The target was the transcription elongation factor GreA from the Patescibacteria group, or possibly one domain of it. Its site was made mostly of loops and strands, with a small helical contribution, and the binder was an 89-residue minibinder.

Target sequence: MEYLTPEGLEKIKKELDYLKNIKRREIAERLRQAISFGDLTENASYREAKEAQSFMEGKIAKLEDLLRNTSVQKKEKTGWVQIGSVVLVSSNSHKEKFEIVGANEGNPIERKISYNSPLGQMLLDKPEGAFVEIDTPSGKVKYKIIKID

Starting binder sequence: SNFKMFKSKEELIEWIRKAAYFPYGPYGKEVAEEYVSMLRKIPFDVFMKRYMRKMEEVEEEIPPGPPPSTLEVMKTVLEAIEELIEEQQ

Predicted structure:
Amino acid sequence: MEYLTPEGLEKIKKELDYLKNIKRREIAERLRQAISFGDLTENASYREAKEAQSFMEGKIAKLEDLLRNTSVQKKEKTGWVQIGSVVLVSSNSHKEKFEIVGANEGNPIERKISYNSPLGQMLLDKPEGAFVEIDTPSGKVKYKIIKID
Amino acid sequence: SNFKMFKSKEELIEWIRKAAYFPYGPYGKEVAEEYVSMLRKIPFDVFMKRYMRKMEEVEEEIPPGPPPSTLEVMKTVLEAIEELIEEQQ
């Protein structure tokens, strides 16, 4: 059982709806148009549309499987890190801010960390002021949890 | 400079695969392969030039102290890949 935020669940439902109700039709039309030229040999447009179809159907299957195997966890106002928390940490006077998110909601560019990742697991259930030592690919890092929002 | 350097595209690919688990958990495998696919379309020297420029900017904003975190390195790698792919459009 994996956990998502309510926002994460809604994003997945919206993406799935888009893929099933809009994108699938767009790709089917691209295929129909490519076939209407009557010659599929050497047809790059047909090959590209078939590849897009395969990718899309694979993504639909993965998202549907995720929905079948998840539970939603709402953020509660607590004194410790949970799914949905925004956590400010400090290491050697350097501060970083992370948002703890659901299982497949991670996004390092937006500083969103999945709760079931090594980093998420080390921070989860820690109170403000806690020290954690994390083994990272770049080495050990010691953080102090400064603030939980 | 005191940030992660990559000696080859193969080393970079392997790093992305391993490091993606850190912020993404089990789904990091899927995410990593998406970026690896994009990276295969980018010459390694072109990637390194963009990456080094971006990491120098990061170091200017976090002085003095430890090397940029794994998250900062990952963010920078992924941004460089995305930017270069868009420029090829």

Two parts of the binder made most of the contacts. Residues 21 to 24, at the end of helix 1, lay against target Pro108, Ser114, Leu119 and their neighbours, while helix 4 ran from target Thr136 past Phe98 to Ile109. All structures and effects on binding described here were computational predictions, with nothing measured. Each candidate carried one or two swaps in the template, meaning the best binder up to that point.

## Candidate 1

The pair p.Thr70Asp + p.Lys75Arg ranked higher than the starting binder and became the template. In helix 4, Asp70 kept threonine's hydrogen bonds to target Thr136 and Ser138 and added one to the Ser138 backbone. Arg75 hydrogen-bonded to the backbone of target Ile109, despite approaching the like-charged Arg111. Either new bond could have helped, but their contributions were not separated.

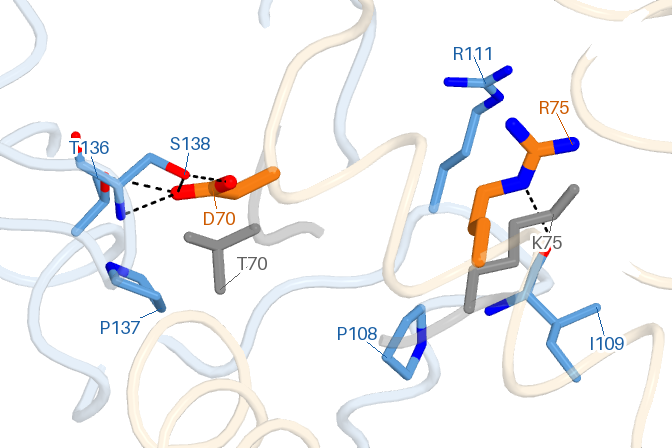
The swaps p.Thr70Asp + p.Lys75Arg near target Ile109, Arg111, Thr136 and Ser138, with old side chains gray, new ones orange and target residues blue. Dashes in these pictures mark polar contacts in a single prediction; the discussion ignores those that don't recur across predictions.

## Candidate 2

The swap p.Tyr24Arg was predicted to be deleterious. The helix 1 tyrosine had rested on target Gly106, Asn107 and Pro108, whereas the arginine variant could not be placed reliably. A flexible, charged side chain may have been a poor partner for this uncharged stretch of loop.

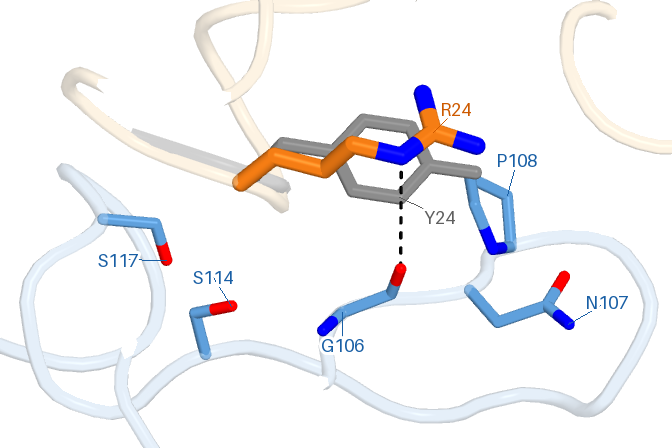
The swap p.Tyr24Arg beside target Gly106, Asn107 and Pro108.

## Candidate 3

With p.Trp15Leu, the binder scored below the template. Trp15 had only grazed target Pro137, so its contacts hardly explained the result, and the variant's binding mode was uncertain. Perhaps the large ring supported helix 1 within the binder's own fold.

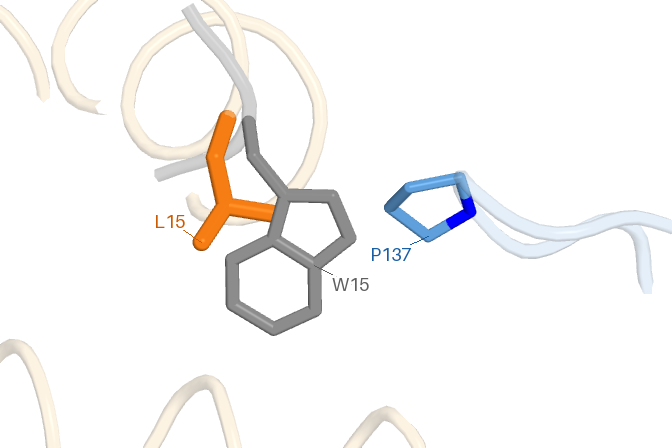
The swap p.Trp15Leu near target Pro137.

## Candidate 4

A loop swap, p.Ser69Lys, ranked lower. The serine, just before helix 4, had hydrogen-bonded to target Glu96. Lysine could in principle pair with that carboxylate, but no dependable complex emerged, suggesting that a short hydroxyl side chain fitted the spacing better.

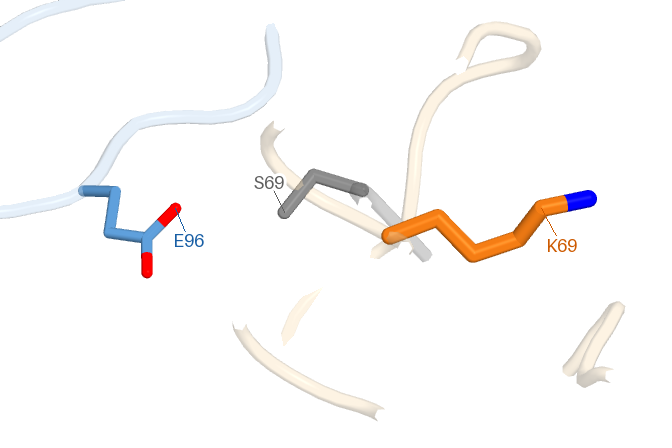
The swap p.Ser69Lys opposite target Glu96.

## Candidate 5

In helix 1, p.Phe22Leu was predicted to be beneficial and was carried forward. Phenylalanine had touched target Leu119, Ile134 and Thr136. Leucine kept only Thr136 of these, but its backbone made a hydrogen bond to target Ser117 that the template lacked. In this setting, better seating of the main chain may have outweighed the lost packing.

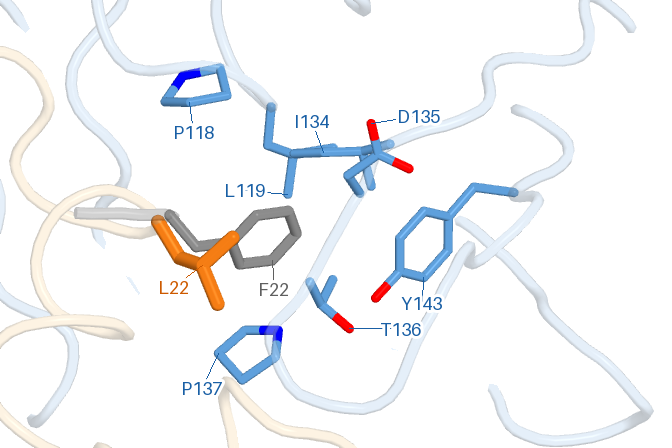
The swap p.Phe22Leu among target Leu119, Ile134 and Thr136.

## Candidate 6

Together, p.Tyr27Gly + p.Arg75Ile scored far below the template. Glycine in helix 2 gave up tyrosine's hydrogen bond to target Glu2 and its packing against Ala103 and Asn104. Ile75 still touched target Pro108 and Arg111, but its side chain could not bond to the Ile109 backbone. Either loss might have been responsible, and glycine may also have loosened its helix.

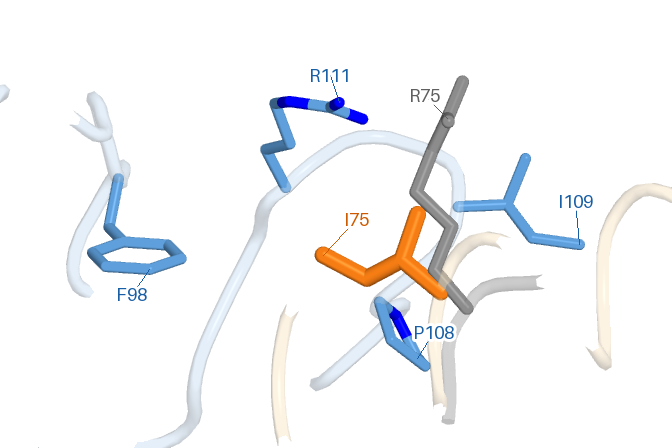
The swap p.Arg75Ile beside target Pro108, Ile109 and Arg111.

## Candidate 7

The combination p.Pro23Tyr + p.Asp70Met ranked lower. Tyr23 preserved the main-chain hydrogen bond with target Ser114 and reached further, to Ile113 and Leu119. Met70 lay against target Thr136 and Pro137 without any of aspartate's hydrogen bonds. That polar loss plausibly outweighed the added packing, although the pair could not establish this.

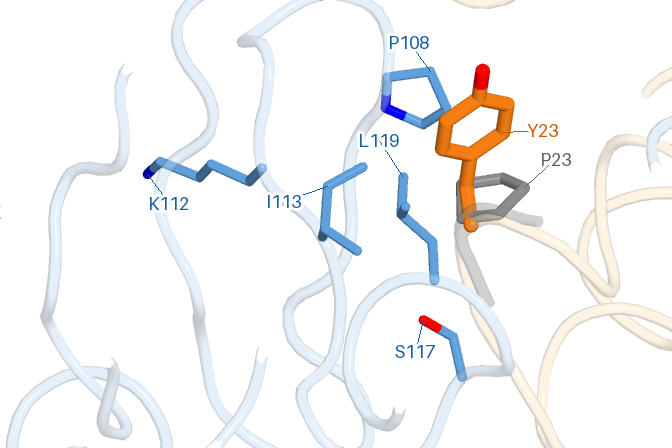
The swap p.Pro23Tyr near target Pro108, Ile113 and Leu119.

## Candidate 8

On its own, p.Asp70Leu was predicted to be strongly deleterious. Leucine resembles aspartate in shape, but its side chain could not replace the hydrogen bonds to target Thr136 and Ser138, and the model found no convincing placement. The start of helix 4 apparently needed a polar group facing that hydroxyl-rich loop.

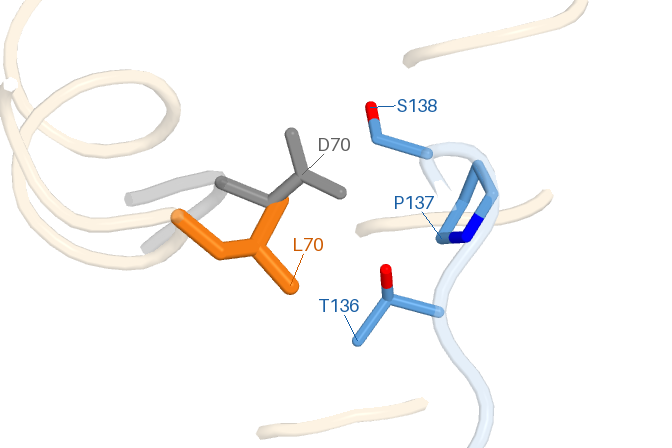
The swap p.Asp70Leu at target Thr136, Pro137 and Ser138.

## Candidate 9

The binder with p.Tyr24Leu ranked far higher and took over as template. Leucine touched target Gly106 and Pro108 just as tyrosine had, but its neighbours changed. Binder Leu22 gained a main-chain hydrogen bond with target Leu119, and the backbone of binder Pro23 gained one to target Ser117. The smaller side chain probably let the end of helix 1 settle more favorably, even though some contacts disappeared, including the bond from binder Tyr27 to target Glu2.

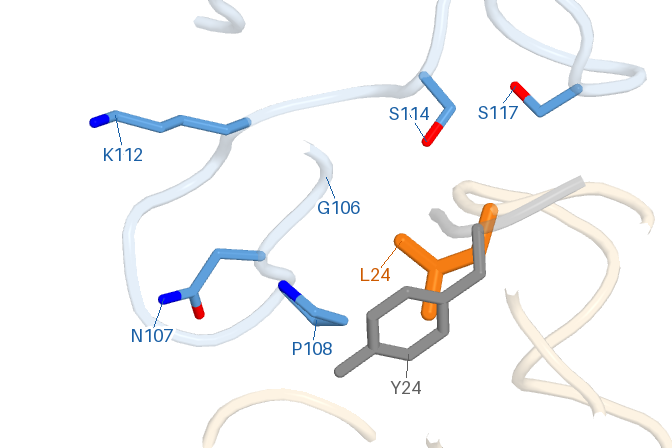
The swap p.Tyr24Leu with target Gly106, Pro108 and Ser117.

## Candidate 10

The reversal p.Leu22Phe was predicted to be neutral, so leucine stayed. The ring added contacts with target Leu119, Ile134 and Pro137, while both residues made the same backbone hydrogen bonds to Ser117 and Leu119. With those bonds in place, extra hydrophobic bulk seemed to add little.

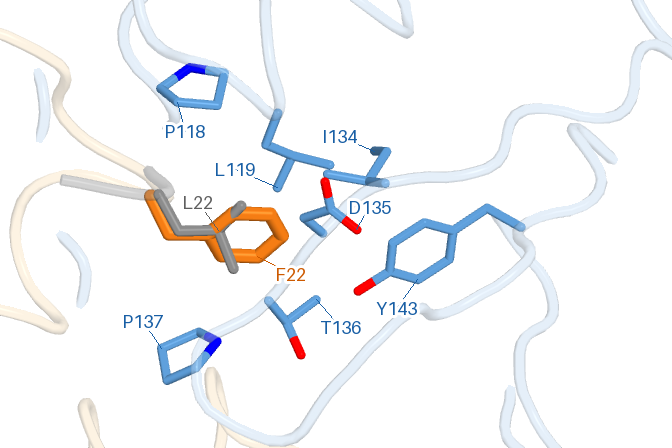
The swap p.Leu22Phe among target Leu119, Ile134, Thr136 and Pro137.

## Candidate 11

Combining p.Leu24Asp + p.Tyr27Val gave a binder that ranked far lower. In the template, Leu24 had covered target Gly106 and Pro108, and Tyr27 had met target Asn104 and Gly106. The variant had no trustworthy docked structure. Burying a carboxylate could have been costly, as could exchanging a ring for a short, branched residue in helix 2.

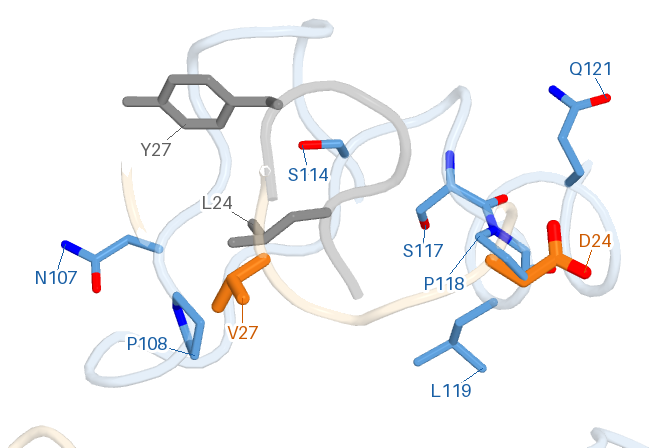
The p.Leu24Asp + p.Tyr27Val variant laid onto the template's pose, near target Asn107, Pro108 and Ser117.

## Candidate 12

In helix 4, p.Leu78Glu scored far below the template. Glutamate still reached target Pro108 and Ile109, although binder Met74 and Glu82 lost their hold on that patch. The likely penalty was stripping water from a charge against two nonpolar side chains that offered nothing in return.

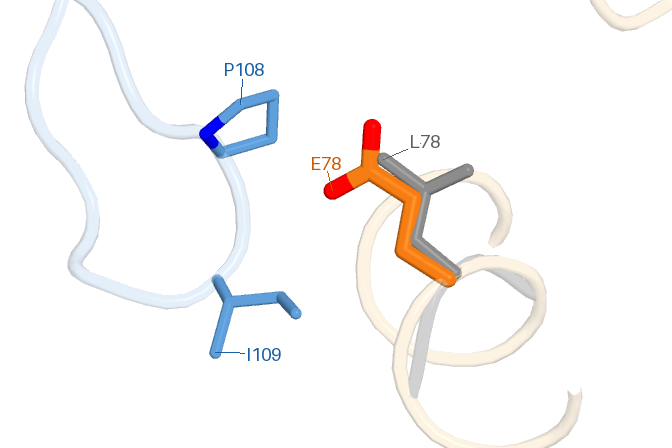
The swap p.Leu78Glu against target Pro108 and Ile109, with the old binder laid onto the new pose.

## Candidate 13

The swap p.Glu82Ala ranked about level with the template and was not kept. Glutamate, further along helix 4, had touched target Ile109, while alanine made no persistent contact. This peripheral interaction appeared dispensable.

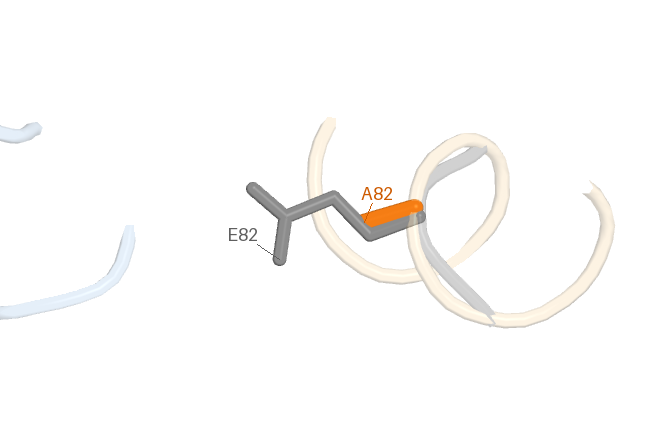
The swap p.Glu82Ala, with the old binder laid onto the new pose and no target residue close enough to draw.

## Candidate 14

For p.Leu22Glu + p.Tyr35Phe, the predicted effect was strongly deleterious. Leu22 had touched target Thr136 and bonded through its backbone to Ser117 and Leu119, whereas binder Tyr35, in helix 2, had only brushed target Ile109. The variant could not be positioned with confidence. A charge in the largely hydrophobic surroundings of position 22 was the likelier cause, but neither swap was tested alone.

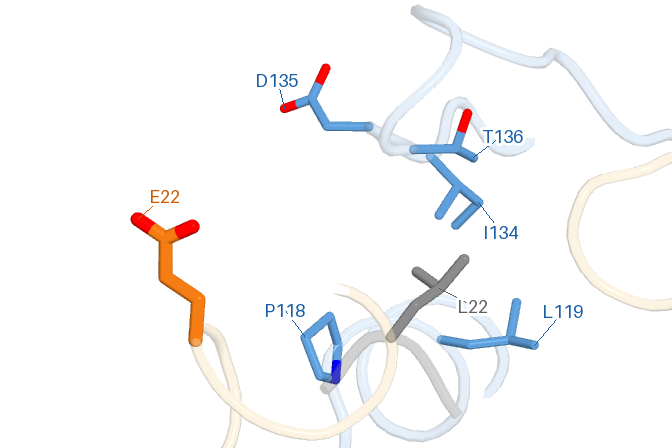
The swap p.Leu22Glu near target Leu119, Ile134 and Thr136, with the variant laid onto the template's pose.

## Candidate 15

With p.Leu71Gly, the candidate ranked lower. Leucine had nestled against target Phe98 and Leu119, and glycine kept no lasting contact. The swap presumably left a hydrophobic gap and may have made helix 4 more flexible.

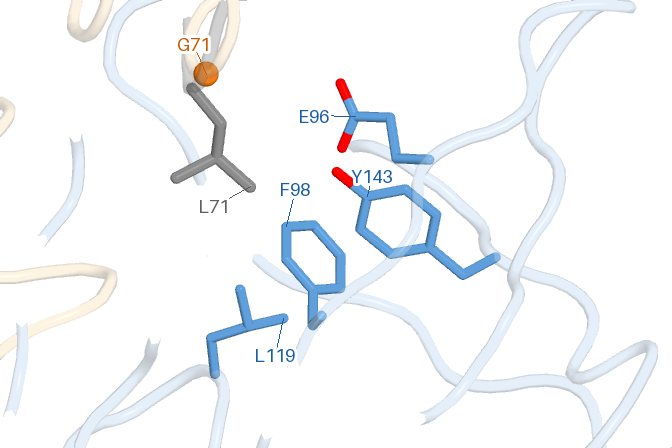
The swap p.Leu71Gly facing target Phe98 and Leu119.

## Candidate 16

The double swap p.Leu24Asn + p.Arg75Asp scored far below the template. No reliable arrangement was obtained, so any explanation rested on the old contacts. Asparagine put a polar amide where leucine had met target Gly106 and Pro108. Aspartate, though opposite in charge to target Arg111, could not donate arginine's hydrogen bond to the Ile109 backbone. Both changes may have contributed.

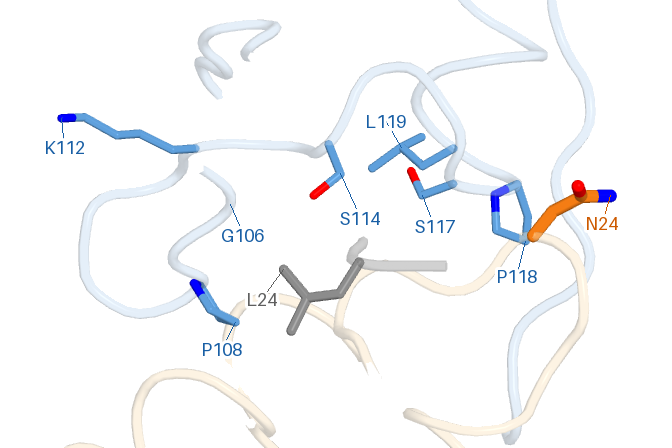
The swap p.Leu24Asn near target Gly106 and Pro108, with the variant laid onto the template's pose.

## Candidate 17

The single swap p.Arg75Tyr was predicted to be deleterious. Tyrosine traded the hydrogen bond to the target's Ile109 backbone for one to Glu96. Meanwhile, binder Ser69 lost its own bond to that glutamate, binder Glu72 lost its salt bridge with target Arg111, and binder Leu71 left target Leu119. Removing the like-charge pairing with Arg111 seemingly did not repay this disruption.

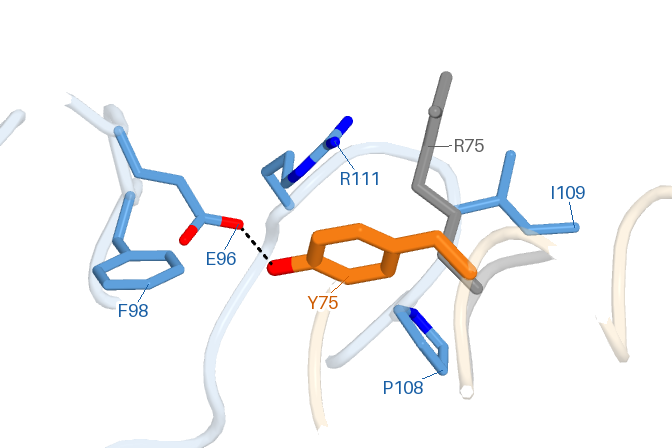
The swap p.Arg75Tyr among target Glu96, Ile109 and Arg111.

## Candidate 18

The candidate carrying p.Leu24Thr ranked far lower. Threonine still touched target Gly106 and Pro108, so the local contacts did not explain the size of the drop. Elsewhere, new salt bridges formed to target Lys62 and Glu96, but binder Ser69 lost its hydrogen bond and binder Leu71 lost target Leu119. A shorter, more polar residue at position 24 may have altered how the whole binder sat.

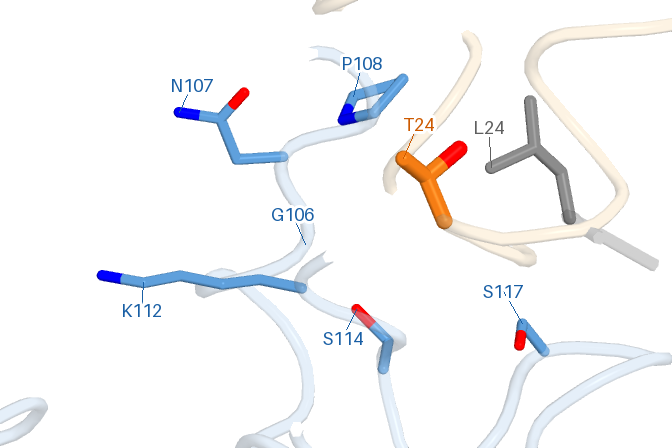
The swap p.Leu24Thr beside target Gly106 and Pro108.

## Candidate 19

The pair p.Leu22Phe + p.Pro23Phe scored above the template and replaced it. Phe22 spread across target Pro118, Leu119, Ile134, Thr136 and Pro137, while Phe23 added packing against target Ile113 and Leu119. Both kept their backbone hydrogen bonds, and binder Leu24 gained one to target Ser114. Since p.Leu22Phe alone had been neutral on this template, the gain probably came from Phe23, by itself or in concert with the neighbouring ring.

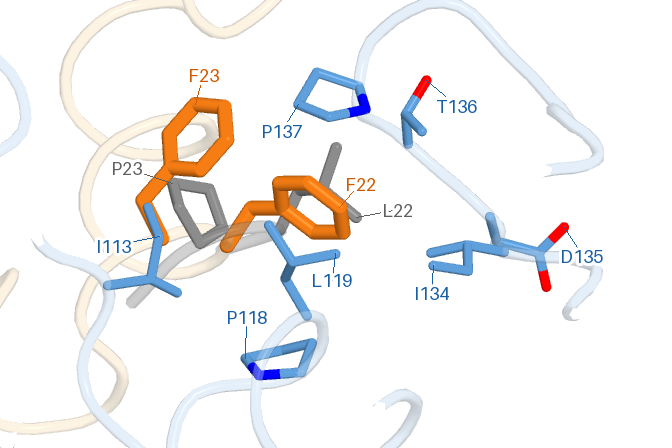
The swaps p.Leu22Phe + p.Pro23Phe against target Ile113, Pro118, Leu119 and Ile134.

## The resulting binder

Candidate 19 was the best overall and ranked far higher than the start, with a confidently predicted interface. Its net changes were p.Pro23Phe + p.Tyr24Leu + p.Thr70Asp + p.Lys75Arg, position 22 having returned to phenylalanine.

Final binder sequence: SNFKMFKSKEELIEWIRKAAYFFLGPYGKEVAEEYVSMLRKIPFDVFMKRYMRKMEEVEEEIPPGPPPSDLEVMRTVLEAIEELIEEQQ

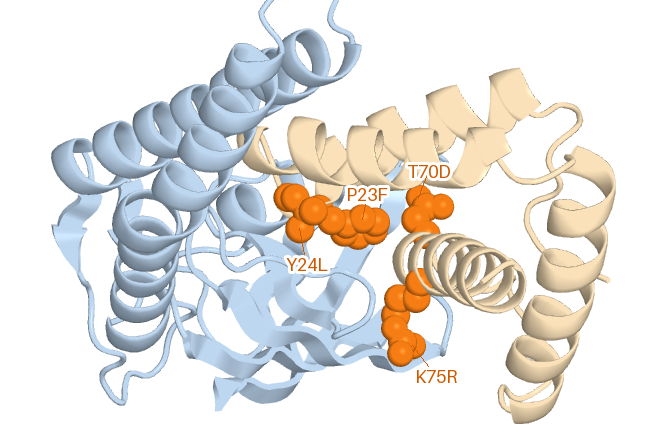
The whole final complex, with the target pale blue, the binder pale orange and side chains that differ from the start as orange spheres.

## What the target asked of a binder

At the end of helix 1, the predictions favored hydrophobic residues whose backbone could hydrogen-bond to target Ser114, Ser117 and Leu119. Binder position 22 accepted leucine or phenylalanine, and phenylalanine at 23, alongside Phe22, suited target Ile113 and Leu119. Position 24 was selective: leucine far outranked both the larger tyrosine and the smaller threonine.

Along helix 4, they favored leucines at binder positions 71 and 78, covering target Phe98 and the Pro108 and Ile109 patch. The preferred polar residues in and beside that helix were Ser69 facing target Glu96, Asp70 facing target Thr136 and Ser138, and Arg75 reaching the target's Ile109 backbone. Binder Trp15 was worth keeping despite its slight contact, whereas position 82 tolerated alanine.

The changes to avoid, by these predictions, were charged or small polar residues at binder position 24, a carboxylate at 78 and probably at 22, lysine at 69, a nonpolar side chain at 70, glycine at 71, and replacements at 75 that gave up the hydrogen bond to the target's backbone.